Designing an antibody Fv against a bacterial VbhA domain antitoxin

Target, an antitoxin VbhA domain-containing protein: MGIKNDIEKFASDHKIALRDYQKSNLRNIEREYDGGKIDKDGVVNKVAFELKKEGRLLSSGEMRELKGKLH

Starting Fv: VH: EVQLQQSGPDLVKPGASVKISCKTSGYTFTDYNMHWVKQSHGKSLEWIGGIYPYNGKASYNQKFKDKATMTVDKSSSTGYMELRSLTSEDSAVYYCTREDLYIPGIIAFGYWGQGTLVTVSS VL: DIQMTQTTSSLSASLGDRVTITCSASQGIFRDLNWYQQKPDGTVKLLIYYAKYLASGVPSRFSGSGSGTDYSLTISNLEPEDIATYYCQQTYSFPLTFGGGTKLEIK

Modelled complex:
């Protein structure tokens, strides 16, 4: 179970509908994380960036919750 | 040096609209979220919403969703907030502010404009 | 919405005093709390983020503490430029909300 699934679960729990291009970008984020290029803070930052492309800002609580859900 | 310079005070009539500007300098405008905050006389600060200047996408406090419209002009590094259907309850000082990036995953407003007084009078 | 309460609206102290300003949240906010200073001319600046970290350029006489629902800002060795109103803000959930402010006056 990779971090892409963790991120998608977070999005579902918060009623965030992911566009297809965003789902593709989550695969890229997962590759970077699995390859050691970014840590969990880097994942949270990239996910927050992805979501604000569609106008969804994350609160501090949501960003911490996301980080805590990443395997 | 980061600066957020707001437009001057406005005296407006009930039912009209007003558009407040927030011109920025000293940083890359499209890299940081901009937020708007209302301060009514005798009341606390209220968060109106935030906007991502790169694409102009905005998120609003539900209380202000039918009152305020935030926009940006990337070419002039300027944010705007329009208030419509003005009433005396809209009389306040309005601030633009920039979200900071001190620690990933943290929201903090590290830079503020000087405020714009809006007075709605009959 | 999370309500932020600063029960003390006005506070008077002498130069050199240690002053503590409190802020409570209507639910736990997990240290997602900032402190802002608003000078009498309306100028606002960030003092403290994530309950306890000093913003850039803020004097070390300012400190923040707290967890759960209860937070505080302490000013040690009060100086004349500390005349201001101090606001807490939670960032745990939207809408972001502020306390009602505590006005600090120097005798």
């Amino acid at each position: 179970m990779g971090i892409k699934n963790d991120i998608e679960k977070f999005a579902s729990d918060h009623k965030i509908a992911l566009r297809d291009y965003q789902k593709s970008n989550l695969r890229n984020i997962e590759r970077e994380y699995d390859g050691g290029k970014i840590d969990k803070d880097g994942v949270v930052n990239k996910v927050a960036f992805e979501l604000k492309k569609e106008g969804r800002l994350l609160s501090s609580g949501e960003m911490r919750e996301l980080k805590g859900k990443l395997h | 040096e980061v600066q957020l310079q707001q437009s001057g005070p406005d005296l407006v009539k009930p039912g009209a609209s007003v558009k407040i500007s927030c011109k920025t300098s000293g940083y890359t405008f499209t890299d940081y979220n901009m937020h708007w905050v209302k301060q009514s006389h005798g009341k606390s600060l209220e968060w109106i919403g935030g906007i991502y200047p790169y694409n102009g996408k905005a998120s609003y406090n539900q209380k202000f969703k039918d009152k305020a419209t935030m926009t940006v002009d990337k070419s002039s590094s300027t944010g705007y907030m329009e208030l419509r259907s003005l009433t005396s309850e809209d009389s306040a000082v309005y601030y633009c502010t920039r979200e900071d990036l001190y620690i990933p995953g943290i929201i903090a407003f590290g830079y503020w404009g000087q405020g714009t007084l809006v007075t709605v009078s009959s | 919405d999370i309500q932020m309460t600063q029960t003390t609206s006005s506070l008077s102290a002498s130069l050199g005093d240690r002053v503590t300003i409190t802020c409570s949240a209507s639910q736990g906010i997990f240290r997602d709390l900032n402190w802002y200073q608003q000078k009498p001319d309306g100028t606002v600046k960030l003092l403290i983020y994530y309950a306890k970290y000093l913003a850039s350029g803020v004097p070390s006489r300012f400190s923040g503490s707290g967890s759960g629902t209860d937070y505080s800002l302490t000013i040690s060795n009060l100086e004349p430029e500390d005349i201001a109103t101090y606001y807490c803000q939670q960032t745990y959930s939207f809408p972001l909300t502020f306390g009602g402010g505590t006005k600090l006056e120097i005798k």

The site comprises helical target residues D41, V44, N45, F49, K52 to E54, S60 to R64 and K67, plus loop residues G55 and L57 to S59. Binder residues are marked HC (heavy chain) or LC (light chain) and numbered sequentially along each chain; unmarked residues are the target's. Every complex is modeled, so structures and outcomes alike are predictions, not measurements. Each mutant is built on the template, the best design so far.

Problem 1. LC Y92 lies against G61 and hydrogen-bonds through its backbone to S59 and G61. Should LC Y92L bind worse than the template? Solution: Yes, far worse by prediction, and no reliable complex emerges. Leucine offers the same backbone groups, so the ring may help hold this loop in position.

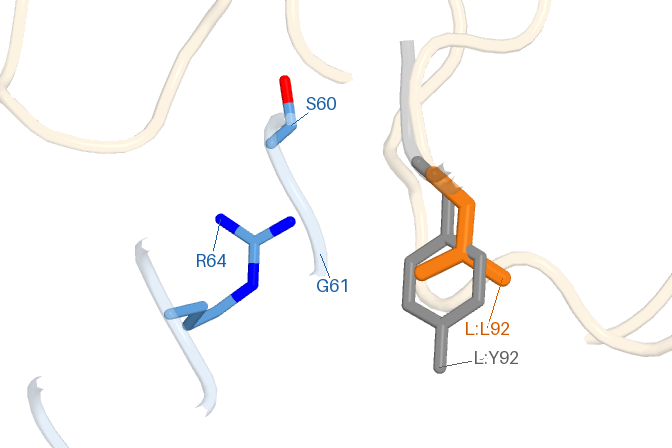
LC Y92L near S60, G61 and R64, with the old side chain gray, the new one orange and target residues blue. Only one of the repeated predictions is pictured each time, with dashes for its possible hydrogen bonds; only those that persist from model to model count as bonds in the text.

Problem 2. LC S93 only grazes S59. Describe how LC S93I binds. Solution: It is predicted to bind about as the template does. Isoleucine also just grazes S59, so its extra bulk probably finds little to cover.

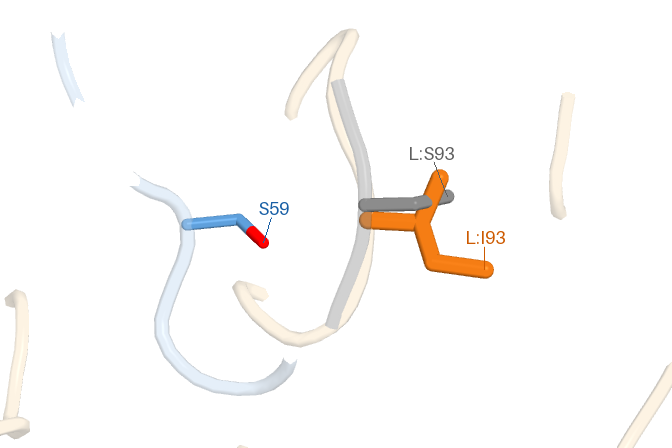
LC S93I beside S59.

Problem 3. HC Y52 rests on F49 and K52, and LC F94 covers L57, L58 and S59. Is HC Y52V with LC F94R better, worse or the same? Solution: Far worse in the model, with no dependable placement. Valine may be too short, or arginine's charge may suit the leucines poorly; the pair leaves the cause open.

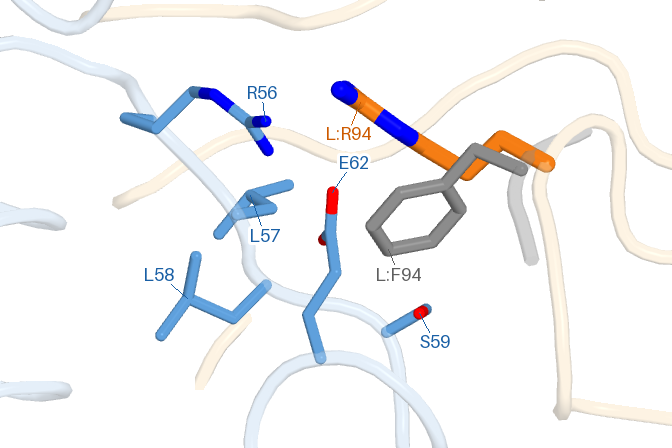
LC F94R with R56, L57, L58, S59 and E62.

Problem 4. HC P104 meets D41 and N45, while LC T91 hydrogen-bonds to S60 through backbone and side chain. How does HC P104L with LC T91I stack up? Solution: It is predicted to fall behind. HC L104 hardly reaches D41, and LC I91 touches S60 but keeps only the bond between backbones. Losing either proline's rigidity or threonine's hydroxyl could be responsible.

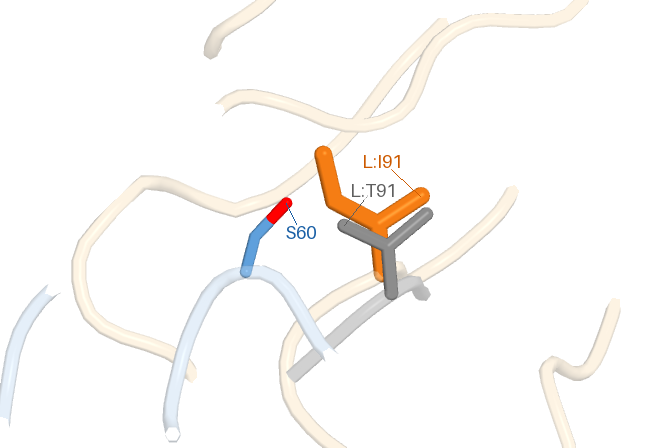
LC T91I beside S60.

Problem 5. HC I107 sits against S59 and M63, and LC Y92 against G61. Should HC I107A with LC Y92F bind worse? Solution: Yes, much worse by prediction, and the complex is uncertain. Alanine may leave a gap over M63, or the tyrosine hydroxyl may matter in some unseen way.

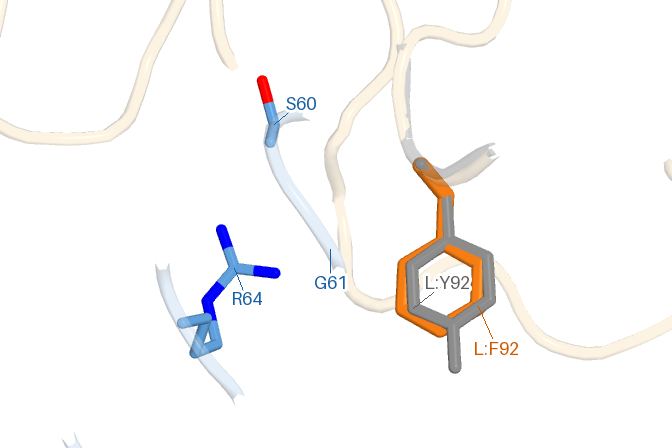
LC Y92F near S60, G61 and R64.

Problem 6. HC N33 hydrogen-bonds to K52. Describe how HC N33E binds. Solution: Predicted binding is far weaker, with no trustworthy arrangement. Glutamate could in principle pair with lysine, but a longer, charged side chain may not fit this spot.

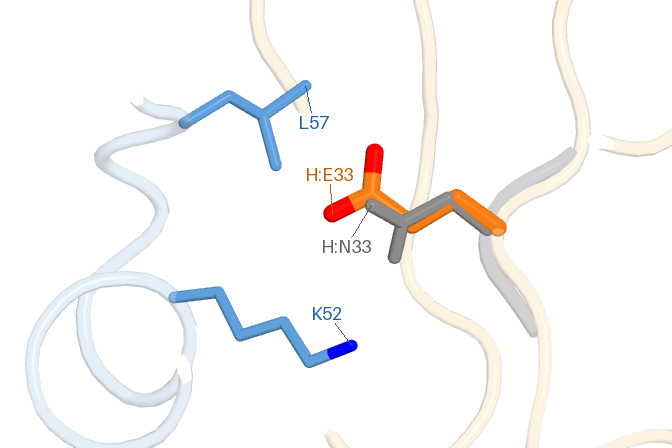
HC N33E laid onto the template's pose, with K52 and L57.

Problem 7. HC Y52 contacts F49 and K52, and LC T91 bonds to S60. Is HC Y52W with LC T91Y better, worse or the same? Solution: Worse, as modeled. Tryptophan also reaches K53, but LC Y91 lacks threonine's side-chain bond to S60. LC D32 trades packing on S60 for a hydrogen bond, and HC I107 leaves S59 and M63, suggesting that the added bulk displaces neighbors.

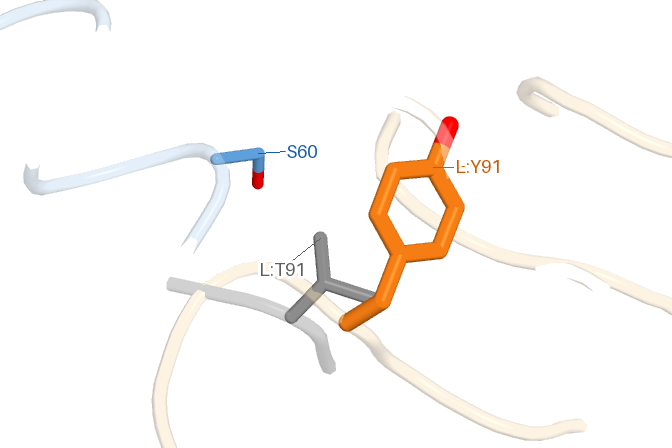
LC T91Y beside S60.

Problem 8. HC G105 scarcely meets S60 and M63, and LC F94 covers L57 to S59. How does HC G105L with LC F94Y stack up? Solution: It is predicted to come out ahead and becomes the template. HC L105 reaches D41, V44, M63 and K67, while LC Y94 keeps phenylalanine's contacts. Filling a partly hydrophobic space between helices plausibly helps, though neither edit is tested alone.

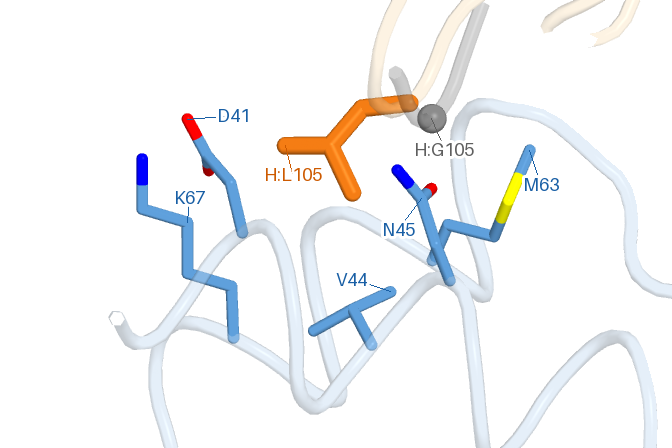
HC G105L among D41, V44, N45, M63 and K67.

Problem 9. LC D32 touches S60 and forms a salt bridge with R64; LC Y92 holds S59 and G61. Should LC D32M with LC Y92D bind worse? Solution: Yes, the model has it worse. LC M32 lies against S60 and R64, while LC D92 takes over the salt bridge and keeps its backbone bonds but loses the packing on G61. HC K57 pairs with E54 and LC F30 meets R64, yet these gains apparently cannot replace the original arrangement.

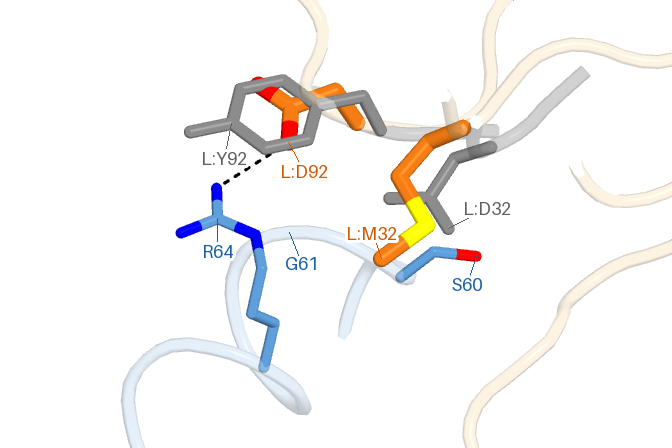
LC Y92D and LC D32M near S60, G61 and R64.

Problem 10. HC A58 brushes G55. Describe how HC A58Q binds. Solution: It is expected to bind more weakly. Glutamine brushes G55 too, so the contacts do not explain the loss.

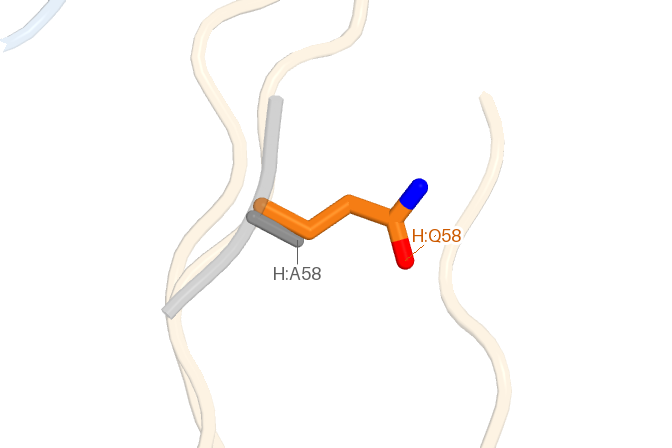
HC A58Q, with no target residue close enough to draw.

Problem 11. LC D32 touches S60 and pairs with R64, and LC Y94 spans L57 to S59. Is LC D32M with LC Y94L better, worse or the same? Solution: Worse, by prediction. Methionine contacts S60, G61 and R64 but cannot form a salt bridge, leucine misses L58, and HC P104 slips off D41. The lost charge, the lost ring or both may count.

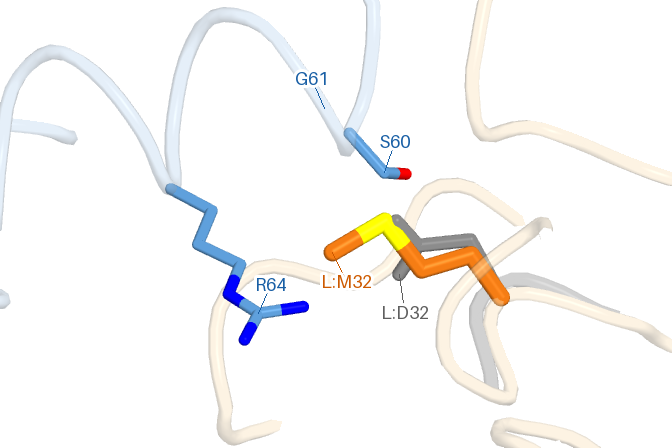
LC D32M near S60, G61 and R64.

Problem 12. HC L105 contacts D41, V44, M63 and K67, and LC Y94 covers L57 to S59. How does HC L105Y with LC Y94F stack up? Solution: Roughly level in predicted binding, so the template stays. HC Y105 hydrogen-bonds to D41, K67 and, through backbone, S60, and lies against M63, R64 and K67; LC F94 keeps tyrosine's contacts. The gains may be offset as V44 is released, HC Y52 leaves F49 and HC I107 loses a backbone bond to S60.

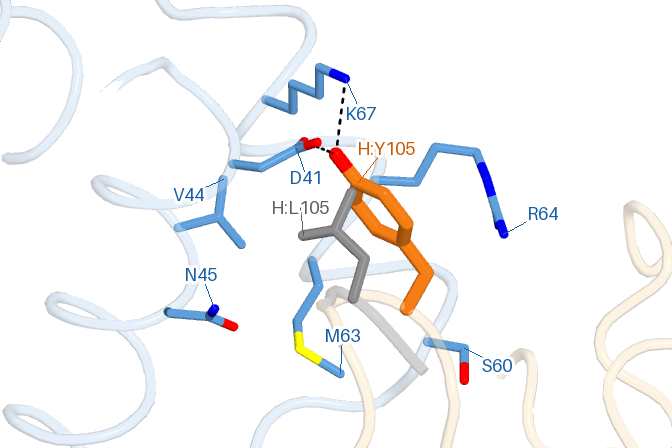
HC L105Y among D41, V44, N45, S60, M63, R64 and K67.

Problem 13. HC N33 hydrogen-bonds to K52. Should HC N33T bind worse? Solution: No, it should bind better according to the model, and the edit is carried forward. Threonine keeps the bond, so the contacts alone do not explain the gain. Given glutamate's result, a compact, neutral partner probably fits best here.

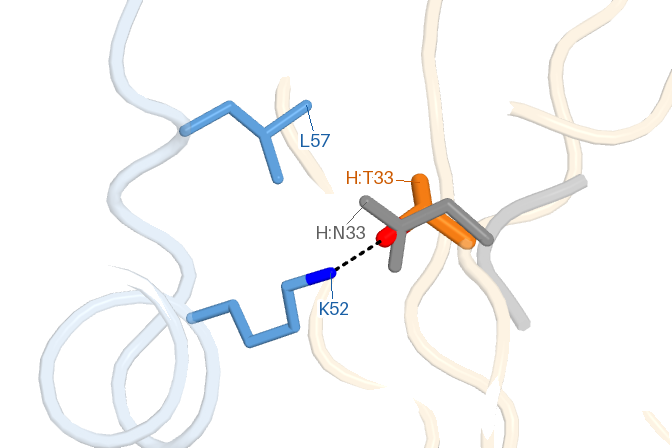
HC N33T with K52 and L57.

Problem 14. HC L101 rests on N45 and M63, while HC G110 has no lasting target contact. Describe how HC L101A with HC G110D binds. Solution: It is predicted to bind more tightly and becomes the template. Alanine only skims F49, and aspartate makes no stable contact. The contacts offer no explanation, though either edit might help the loop settle.

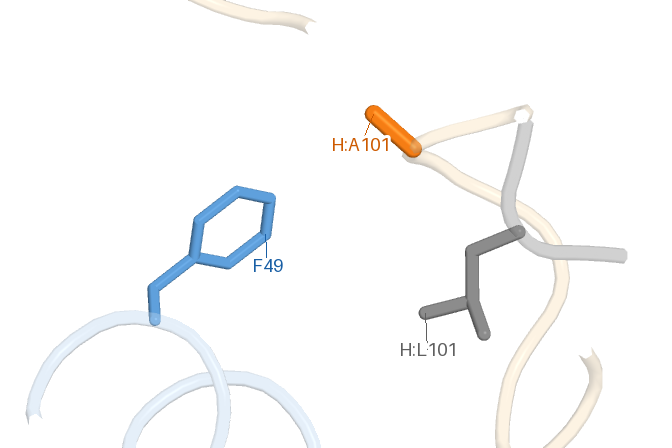
HC L101A near F49, with the old binder laid onto the new pose.

Problem 15. LC T91 bonds to S60, and LC Y92 to S59 and G61. Is LC T91M with LC Y92D better, worse or the same? Solution: Far worse, as computed. Methionine keeps only the bond between backbones. Aspartate retains its backbone bonds and pairs with R64, which LC F30 also meets, but packing on G61 disappears and HC Y52 leaves K53. Again, a new salt bridge seems poor compensation for the original side chains.

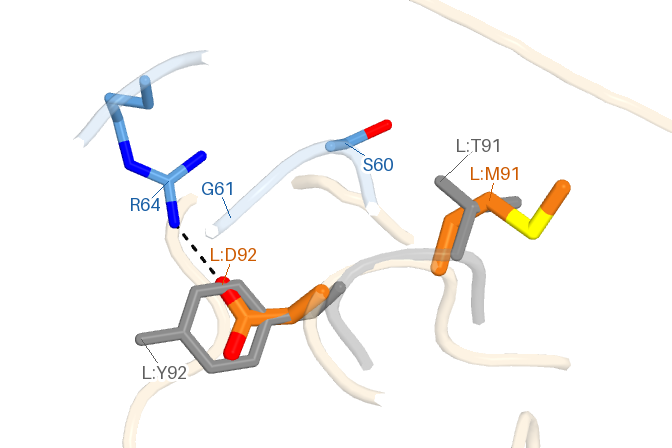
LC Y92D and LC T91M near S60, G61 and R64.

Problem 16. HC Y102 makes glancing contact with N45. How does HC Y102P stack up? Solution: Behind, by prediction. Proline has no persistent target contact, and HC E99 loses its salt bridge to K52. The constrained backbone may reshape the loop that carries both residues.

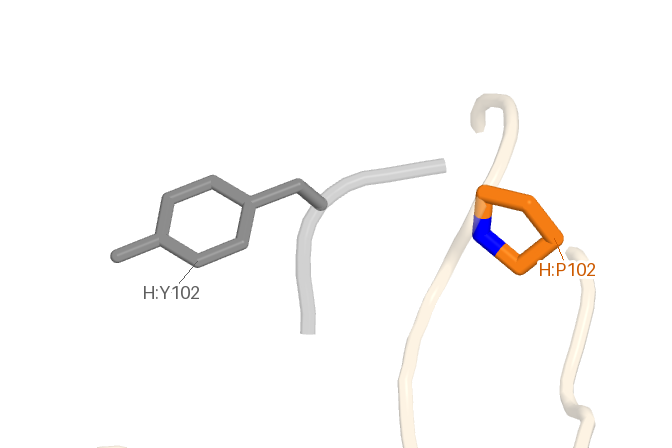
HC Y102P, with the old binder laid onto the new pose and no target residue close enough to draw.

Problem 17. HC G50 lightly touches L57, as LC S93 does S59. Should HC G50N with LC S93G bind worse? Solution: Yes, the prediction is far worse. Asparagine presses on L57, and glycine still grazes S59. HC L105 gains contact with D41 and a backbone bond to N45, but HC N55 loses its packing on K53, as does HC K57 on E54. Crowding at L57 or a looser LC loop could shift the antibody.

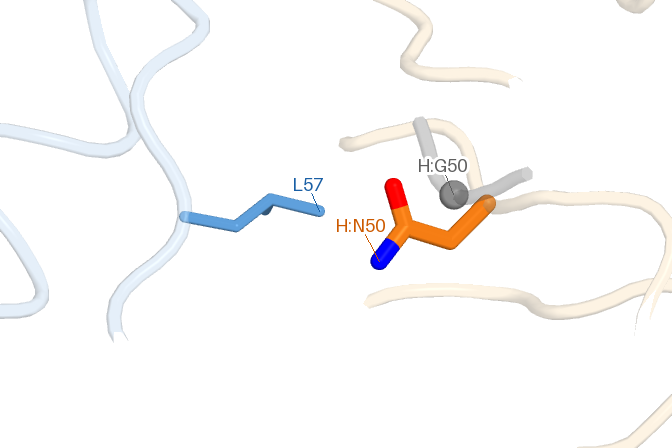
HC G50N beside L57.

The best design overall is mutant 14, carrying HC N33T, HC L101A, HC G105L, HC G110D and LC F94Y. Its modeled interface is confident, and it is predicted to bind far better than the start.

Final Fv: VH: EVQLQQSGPDLVKPGASVKISCKTSGYTFTDYTMHWVKQSHGKSLEWIGGIYPYNGKASYNQKFKDKATMTVDKSSSTGYMELRSLTSEDSAVYYCTREDAYIPLIIAFDYWGQGTLVTVSS VL: DIQMTQTTSSLSASLGDRVTITCSASQGIFRDLNWYQQKPDGTVKLLIYYAKYLASGVPSRFSGSGSGTDYSLTISNLEPEDIATYYCQQTYSYPLTFGGGTKLEIK

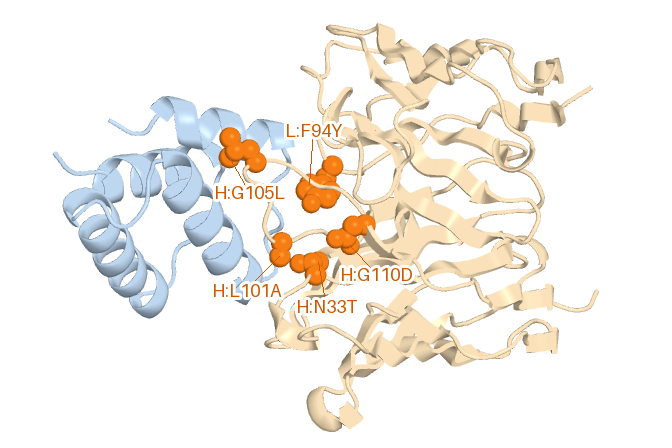
The final complex, target pale blue and binder pale orange, with side chains that differ from the start as orange spheres.

Against this target, the predictions favor a hydroxyl-bearing LC T91 and a tyrosine at LC 92 to hold S59 to G61, an acidic LC D32 opposite R64, and an aromatic ring at LC 94 over L57 to S59. Around K52, they favor a small, neutral hydrogen-bonder at HC 33, the HC E99 salt bridge and HC Y52 against F49, with HC N55 and HC K57 along K53 to G55. The helical patch at D41, V44 and M63 suits HC P104, HC I107 and a substantial side chain, leucine or perhaps tyrosine, at HC 105. HC A101 and HC D110 are favored as a pair.

The predictions argue against leucine at LC 92, glutamate at HC 33, glutamine at HC 58 and proline at HC 102. Replacing LC T91, LC D32 or HC Y52, or enlarging HC G50, also looks unfavorable, though that evidence comes only from paired edits. Extra contacts do not reliably improve predicted binding when existing ones are lost.